A glutamine on a strand of acylphosphatase from Bacillaceae sits in the middle of this site, where two loops of a nanobody meet the target. Every structure and binding outcome here comes from computation, and none has been measured.

The target sequence is: MGIGLWKEVIDVKRYHAIVSGRVQGVGFRFQAQMNAQTHDLTGWVRNKSNGDVELEIQGDPKNIETFFESLHTLRFPAKIKHIEQNEKEPLPHEKKFVIYH

The starting nanobody is: EVQLVESGGGLVQPGGSLRLSCAASGFTVSDYAMAWFRQAPGKEREGVSGINEKYGSTYYADSVKGRFTISSDNAKNTVYLQMNSLRPEDTAVYYCARGSASTYGVFLPEFFDYWGKGTLVTVSS

Structure prediction before any mutation:
């Protein structure tokens, strides 16, 4: 029960989120990628045909908290109205946060 | 004093509906992450749904998405969980919880510092 237990694998979580508001054509996906990279998170982001942005984000839950908080610092005209999220199974070996076009 | 009082549990047949209420006192629900957790016999407590009005976020466990809806009524300082299309595996004690000041969009038990006593939901034929 030595060093391994106090270095217990960081609880890796994965979330799916739908972001609504004025979030397309305003730099949102690029800001999300930057924020994810800054906080060592992996996943992806894409525009949906209904005007929403869809993303998945994976990593340390505390860093995921910071990621969602940081999305609210977007510059005008970007504005988040709502984020709906749910937990997903983590993916092994995901290395990047990718923008899908 | 912070208090959370759940109500609305009961016995219901599969496919039925219930609405749970969490009446809060001692704080304003719209200033904190609020969540429903549940615990079935022999299982660990799991997050069901959450809401953080300050950041405009909602959360649903994958198993309840599309069937359950979380909402709040700020005039009544109350959080609701509308549960539709209930299944036997939804049988559990349901707890209302308030997040800490740093809880924004991740709804895990360790991020919640106040808990109600729970209300029992039984889904059985």
């Amino acid at each position: 029960m030595g060093i391994g237990l106090w270095k217990e694998v960081i609880d890796v979580k994965r979330y799916h989120a739908i972001v609504s508001g004025r979030v397309q054509g305003v730099g949102f996906r690029f800001q999300a990628q930057m924020n994810a990279q800054t906080h060592d998170l992996t996943g992806w982001v894409r525009n949906k045909s209904n005007g929403d942005v869809e993303l998945e984000i994976q990593g340390d839950p505390k860093n995921i908290e910071t990621f969602f908080e940081s999305l609210h610092t977007l510059r005008f005209p970007a504005k988040i109205k709502h984020i709906e999220q749910n937990e997903k199974e983590p993916l092994p070996h995901e290395k990047k946060f990718v923008i899908y076009h | 004093e912070v208090q959370l009082v759940e109500s609305g549990g009961g016995l219901v047949q599969p496919g039925g509906s219930l609405r749970l209420s969490c009446a809060a006192s001692g704080f304003t629900v719209s200033d904190y992450a609020m969540a429903w957790f549940r615990q079935a016999p022999g299982k660990e407590r799991e997050g069901v749904s959450g809401i953080n009005e300050k950041y405009g976020s909602t959360y649903y466990a994958d198993s309840v998405k599309g069937r359950f809806t979380i909402s709040s009524d700020n005039a009544k300082n109350t959080v609701y969980l509308q549960m539709n299309s209930l299944r036997p595996e939804d049988t559990a004690v349901y707890y209302c919880a308030r997040g800490s000041a740093s809880t924004y969009g991740v709804f895990l038990p360790e991020f919640f510092d106040y808990w109600g006593k729970g209300t029992l939901v039984t889904v059985s034929s």

Numbering runs sequentially along each chain, not by an antibody scheme, and residues belong to the binder unless assigned to the target. The glutamine is target Gln85. At the start, CDR2 pairs backbone to backbone with its strand, while CDR3 lies against the helix bearing target Glu65. Each design is built on, and compared with, the best so far, called the reference.

Would Thr58Ser/Tyr59Asn/Phe107Gln/Phe111Leu help or hurt the interaction? In CDR2, Thr58 hydrogen-bonds to target His82 and Tyr59 covers target Gln85 to Glu87. In CDR3, Phe107 grazes target Tyr15 and Phe111 rests on the helix.

They hurt, by prediction, and no reliable complex emerges. Removing three aromatic rings may cost packing, but no single mutation can be blamed.

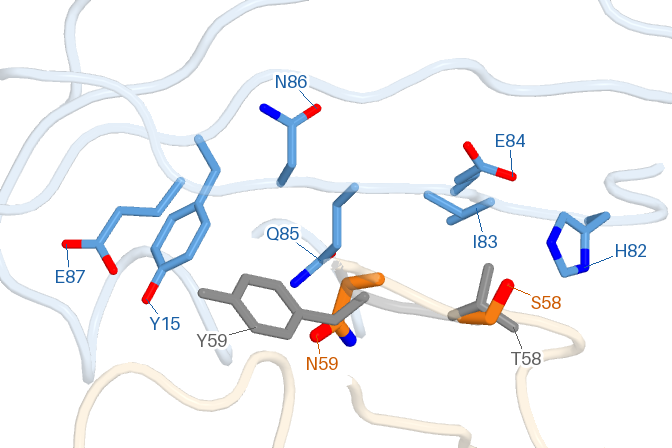
Tyr59Asn/Thr58Ser is overlaid on the reference pose, with old side chains gray, new ones orange, and target residues, including His82 and Gln85, blue. Only one of the repeated predictions is pictured each time, with dashes for its possible hydrogen bonds; a bond that most other predictions lack is treated as absent in the text.

Is Tyr55Val/Ser57Trp likely to harm binding? In CDR2, Tyr55 leans on target His72, while Ser57 only brushes target His82 and Ile83.

No, it is predicted to be beneficial, and becomes the reference. Trp57 packs against target Ile83 and hydrogen-bonds to target Gln85, plausibly outweighing Val55's fainter contact with the helix.

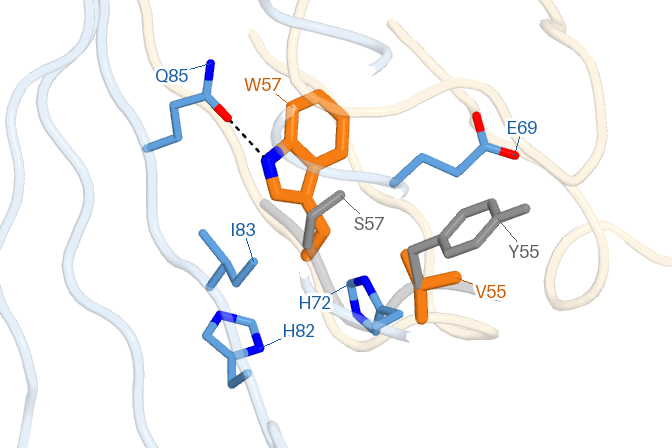
Ser57Trp/Tyr55Val is shown with target His72, Ile83 and Gln85.

Does Tyr59Phe gain or lose affinity? Tyr59 lies against target Tyr15, Gln85, Asn86 and Glu87, hydrogen-bonding to the last.

Neither; predicted affinity is about the same, and the reference stays. Phenylalanine keeps the packing, suggesting that the hydroxyl adds little.

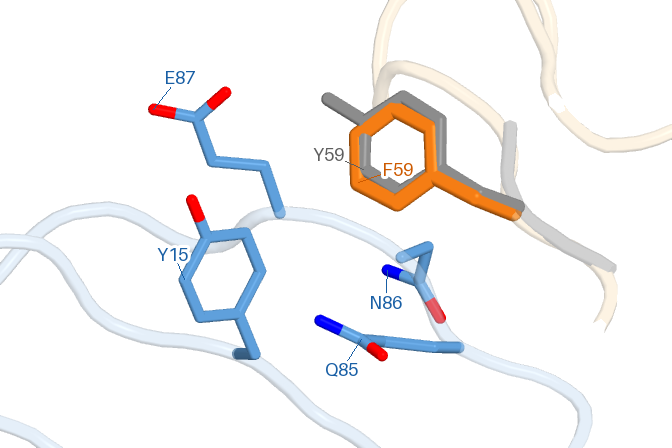
Tyr59Phe is shown with target Tyr15 and Glu87.

True or false: with Gly56Asp/Gly105Glu, the nanobody no longer binds as well? Gly56 makes backbone hydrogen bonds to target His82 and Ile83, and Gly105 in CDR3 to target Gln85.

True, it is predicted to bind far less well, with no dependable placement. The new carboxylates may be crowded, or repelled by this glutamate-rich face.

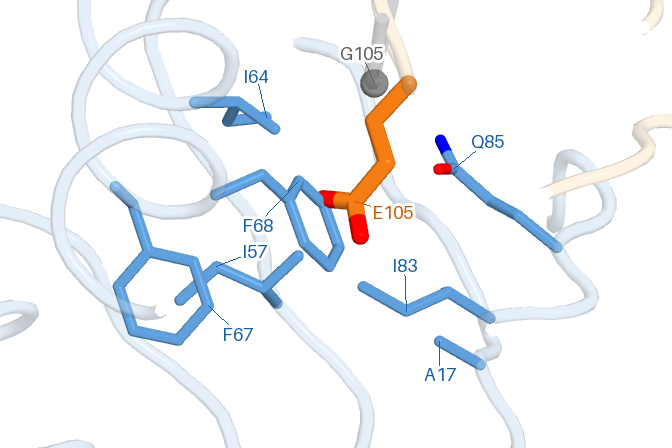
Gly105Glu is overlaid on the reference pose near target Ile64, Phe68 and Ile83.

Would Tyr59Pro, replacing the ring that covers target Gln85 to Glu87, help or hurt?

It hurts badly in the model, which finds no convincing complex. Proline probably distorts the backbone between Thr58 and Tyr60, both of which pair with the target strand.

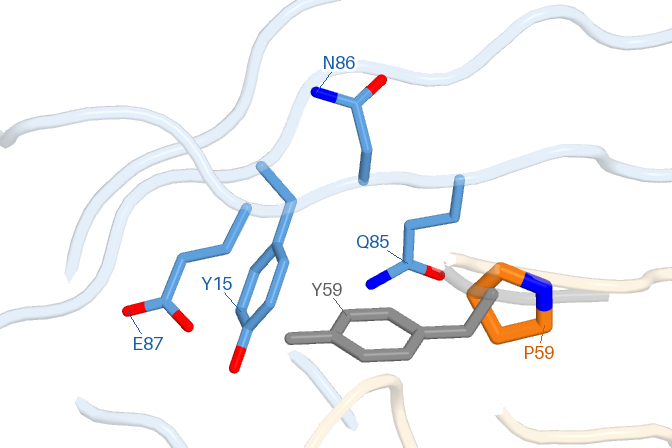
Tyr59Pro is overlaid on the reference pose beside target Gln85 to Glu87.

Is Tyr59Val/Ser102Arg likely to be harmful? Tyr59 packs along the strand, while Ser102 in CDR3 scarcely reaches target Glu65 and Glu69.

No, the prediction is neutral, and neither mutation is kept. Val59 retains only target Tyr15 and Gln85, while Arg102 forms a salt bridge with target Glu69. Loss and gain may cancel.

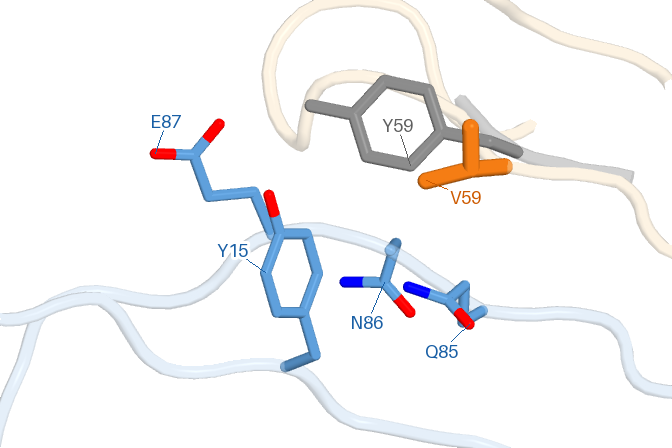
Tyr59Val is shown with target Tyr15 and Gln85.

Does Tyr59Pro/Ser102Gly, altering the same strand contact and light helix contact, gain or lose affinity?

It loses a great deal of predicted affinity and has no settled pose. Proline did similar damage alone, so the glycine need not be responsible.

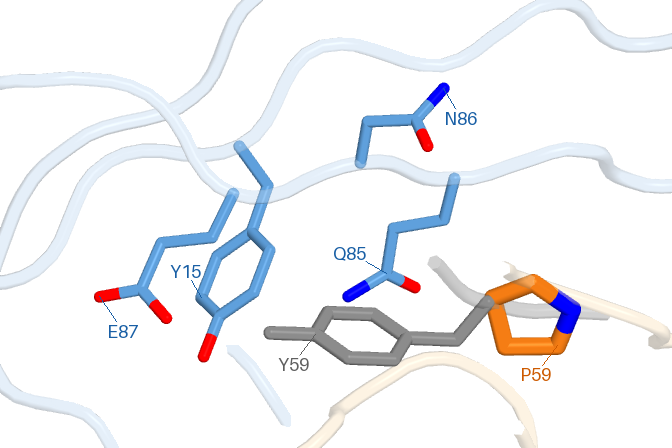
Tyr59Pro is shown with target Tyr15 and Gln85 to Glu87.

True or false: Val55Arg/Tyr59Phe/Gly105Met/Pro109Arg weakens binding? Val55 grazes target His72, Tyr59 covers the strand, Gly105 bonds to target Gln85, and Pro109 in CDR3 has no lasting contact.

False; predicted binding is far better, and all four mutations enter the reference. Met105 packs against target Glu65, Phe68, Glu69 and His72, and adds a backbone hydrogen bond to the first. Neither arginine makes much contact. A flexible, nonpolar side chain settling onto the helix is the likeliest explanation, although it is not tested alone.

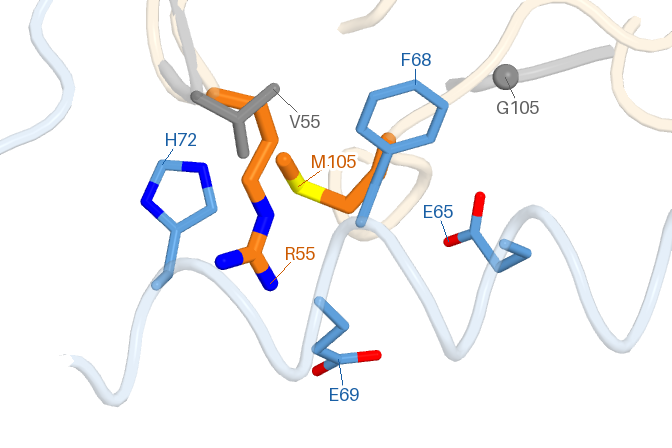
Gly105Met/Val55Arg is shown near target Phe68 and His72, with the old binder laid onto the new pose.

Would Val106Ile help or hurt? In CDR3, Val106 touches target Glu65, Phe68 and Gln85.

It is predicted to help, and joins the reference. Ile106 keeps the backbone bond to target Glu65 and now reaches target Tyr15, Pro61 and Ile64. Its extra carbon probably fills the hydrophobic space between helix and sheet more completely.

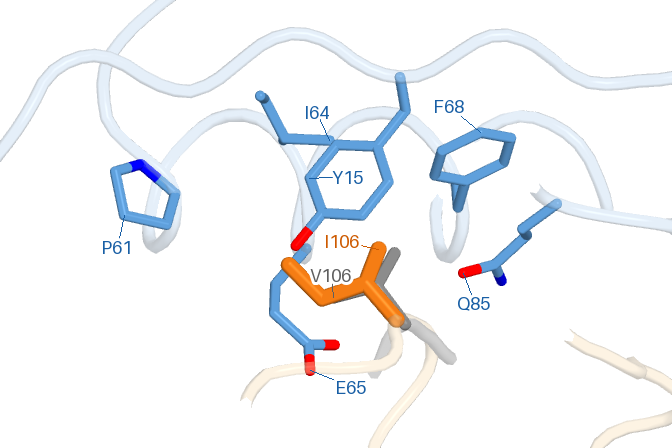
Val106Ile is shown with target Tyr15, Pro61, Ile64 and Phe68.

Is Phe59Gly likely to harm binding? Phe59 rests on target Gln85, Asn86 and Glu87.

Yes, the predicted harm is large. Gly59 hardly meets target Gln85, and Ile106 loses some packing. Glycine removes contact surface and may also loosen the paired strand.

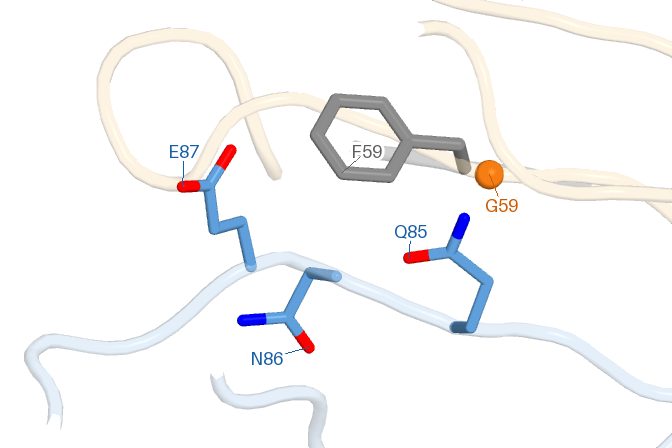
Phe59Gly is shown with target Gln85 to Glu87.

Does Thr58Tyr/Ile106Leu/Phe107Ile/Phe111Tyr gain or lose affinity? Thr58 bonds to target His82, Ile106 and Phe111 touch target Glu65, and the Phe107 backbone bonds to target Tyr15 and Gln85.

It loses heavily in the prediction. Strand pairing survives, but Tyr58 lacks the bond to target His82, positions 106 and 107 lose their backbone bonds, and Tyr111 only skims the helix. The damage may be spread over both loops.

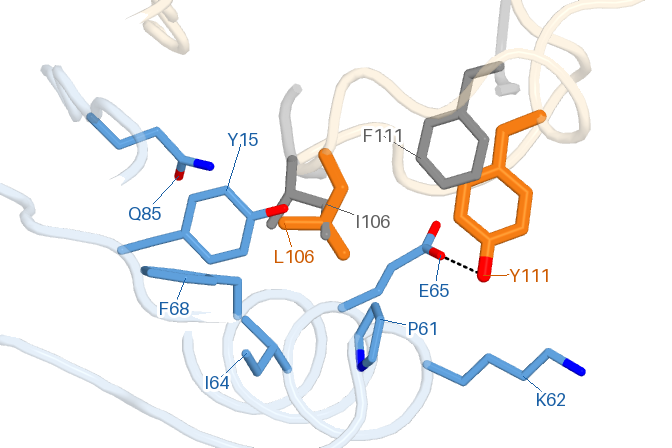
Ile106Leu/Phe111Tyr is shown with target Tyr15, Lys62 and Glu65.

True or false: with Arg55Asp, the nanobody binds less well? Arg55 only brushes target Glu69 and His72.

True, modelled binding is far weaker, with no trustworthy pose. Lost contacts hardly explain this. Since tyrosine, valine and arginine are all accommodated, repulsion from target Glu69 is a reasonable guess.

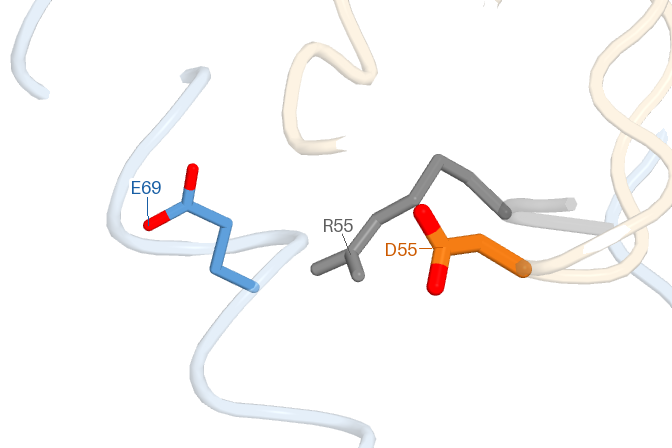
Arg55Asp is shown with target Glu69.

Would Gly56Ile/Phe59Trp/Tyr104Phe/Leu108Met help or hurt? Gly56 and Phe59 lie along the strand. In CDR3, Tyr104 grazes target Glu65 and Leu108 contacts target Lys13 and Pro61.

They are predicted to hurt greatly, leaving the binder without a clear position. Isoleucine may not fit where glycine approaches the strand, though the other mutations could contribute.

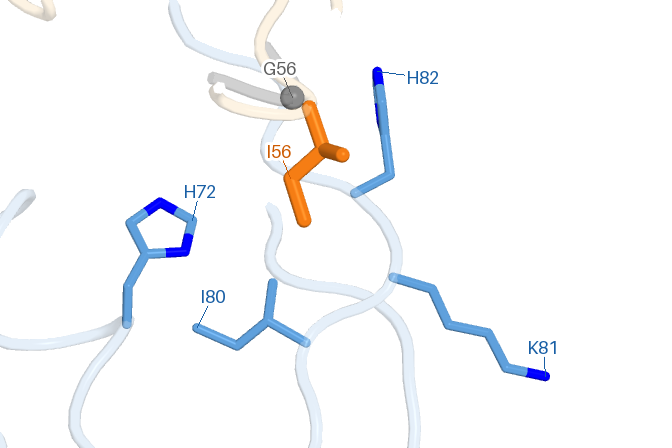
Gly56Ile is shown with target His72, Lys81 and His82.

Is Trp57Ser likely to be harmful? Trp57 lies across target Ile83 and Gln85.

Yes, very harmful by prediction. Serine scarcely reaches the strand, and Phe107 loses its backbone bonds. This isolated reversal suggests that the large ring both supplies packing and helps seat CDR3.

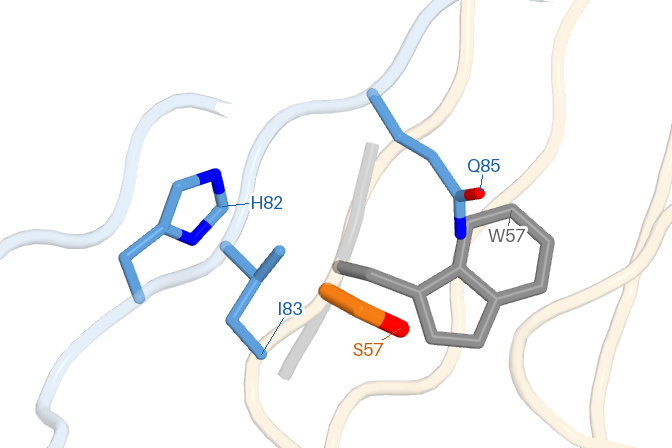
Trp57Ser is shown with target His82, Ile83 and Gln85.

Does Gly56Ile/Phe59Lys/Phe107Ile/Leu108Phe gain or lose affinity? Gly56 and Phe59 meet the strand, Phe107 bonds to target Tyr15 and Gln85, and Leu108 touches target Lys13 and Pro61.

Computed affinity falls sharply, and no credible complex forms. Every design replacing Gly56 fares this way, which hints at a need for glycine without isolating it.

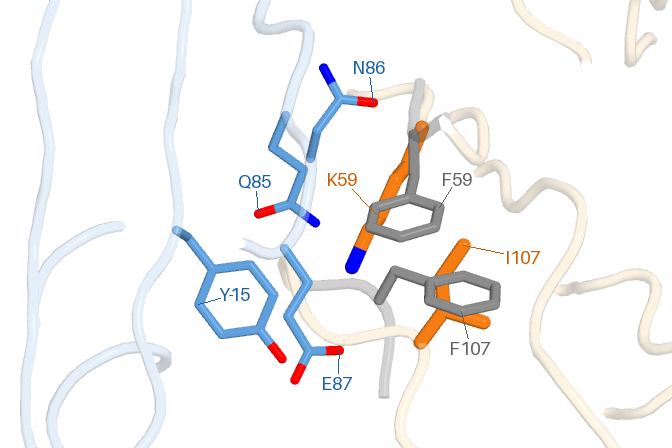
Phe59Lys/Phe107Ile is shown with target Tyr15, Gln85 and Glu87.

True or false: Thr58Asp weakens binding? Thr58 packs against and hydrogen-bonds to target His82, while its backbone pairs with target Ile83 and Gln85.

True, predicted binding is much poorer and the pose is uncertain. Aspartate suits strands less well than β-branched threonine, and may be repelled by target Glu84.

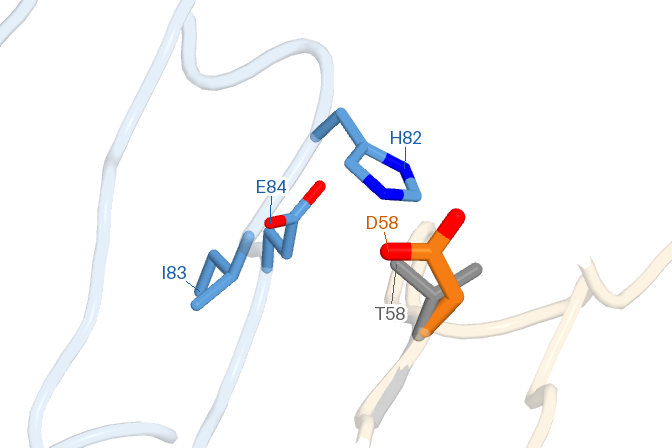
Thr58Asp is overlaid on the reference pose near target His82 and Glu84.

Would Trp57Ser/Phe59Tyr/Met105Gly/Phe111Tyr help or hurt? Trp57 and Phe59 cover the strand, Met105 lies on target Phe68, Glu69 and His72, and Phe111 touches target Glu65.

They hurt severely in the model, and no firm pose remains. Trp57Ser is costly alone, and removing the methionine probably compounds the loss.

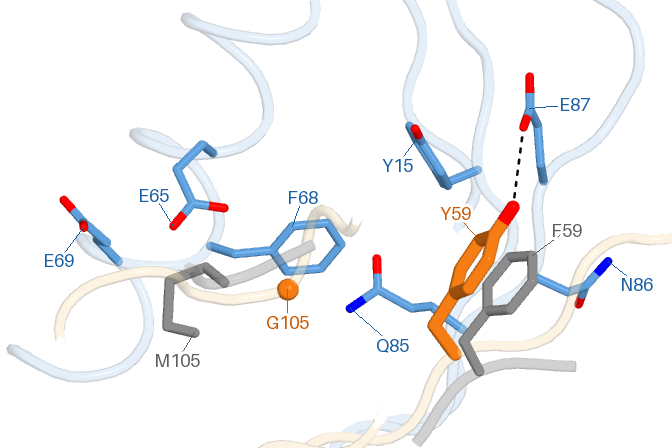
Phe59Tyr/Met105Gly is shown with target Phe68, Glu69 and Gln85 to Glu87.

Is Thr58Leu/Leu108Ala likely to be harmful? Thr58 bonds to target His82, and Leu108 rests against target Lys13 and Pro61.

Yes, a large loss is predicted. Leu58 keeps the backbone pairing but has no hydroxyl for the histidine, while Ala108 makes no lasting contact. Either could matter.

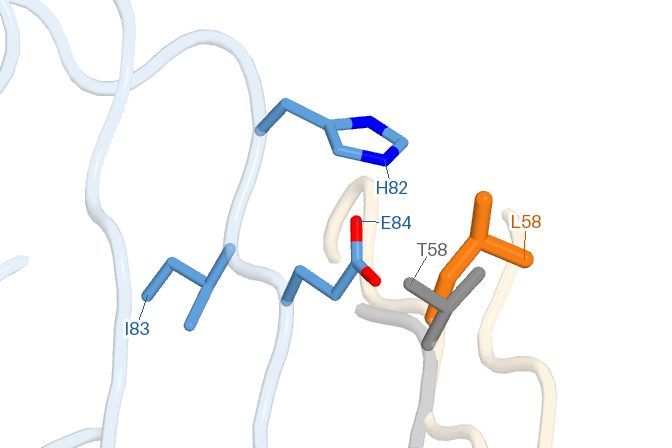
Thr58Leu is shown with target His82 to Glu84.

Does Thr58His/Phe111Arg gain or lose affinity? Thr58 engages target His82, and Phe111 leans on target Glu65.

It loses much predicted affinity, although Arg111 forms a salt bridge with that glutamate. His58 lacks the hydrogen bond to target His82, and Met105 and Ile106 lose their backbone bonds to target Glu65, perhaps because the arginine competes for it.

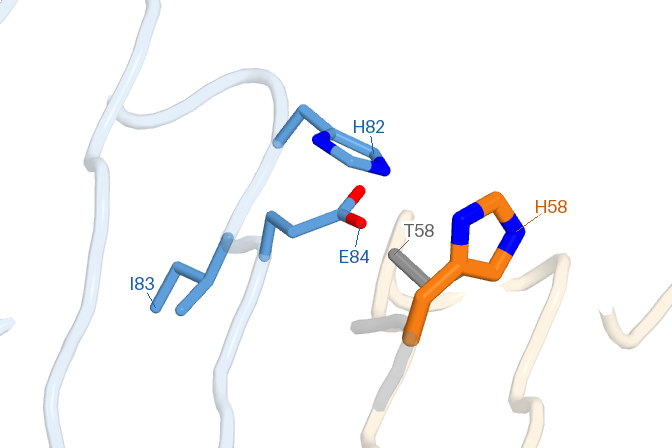
Thr58His is shown with target His82 to Glu84.

The best design overall carries Tyr55Arg/Ser57Trp/Tyr59Phe/Gly105Met/Val106Ile/Pro109Arg. It is predicted to bind far better than the start, through a confidently modelled interface.

Its sequence is: EVQLVESGGGLVQPGGSLRLSCAASGFTVSDYAMAWFRQAPGKEREGVSGINEKRGWTFYADSVKGRFTISSDNAKNTVYLQMNSLRPEDTAVYYCARGSASTYMIFLREFFDYWGKGTLVTVSS

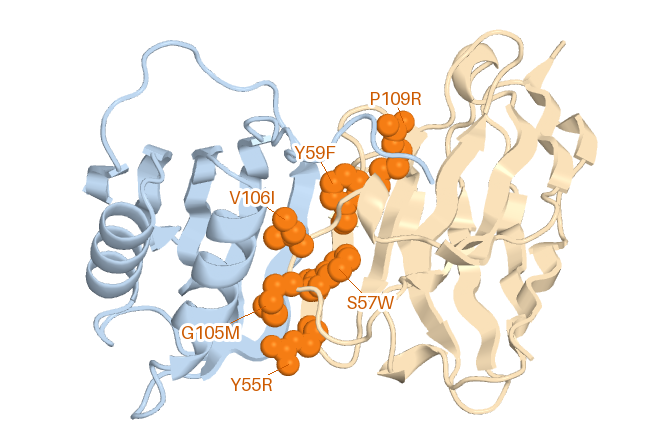
The final complex shows the target in pale blue and the binder in pale orange, with side chains that differ from the start as orange spheres.

The predictions favor a binder that pairs with the strand around target Gln85 and packs nonpolar side chains against the neighbouring helix. Along the strand, that means a large ring at 57, threonine at 58, probably glycine at 56, and phenylalanine or tyrosine at 59, where valine passes in one combination. Framework Tyr60 extends the pairing, and Asp62 forms a salt bridge with target Lys88. On the helix side, they favor isoleucine at 106, probably methionine at 105 and leucine at 108, and a CDR3 backbone that can hydrogen-bond to target Tyr15, Glu65 and Gln85. They disfavor aspartate at 55 or 58, proline or glycine at 59, and shrinking 57 to serine, and they suggest caution over any new salt bridge that comes at the expense of those backbone bonds.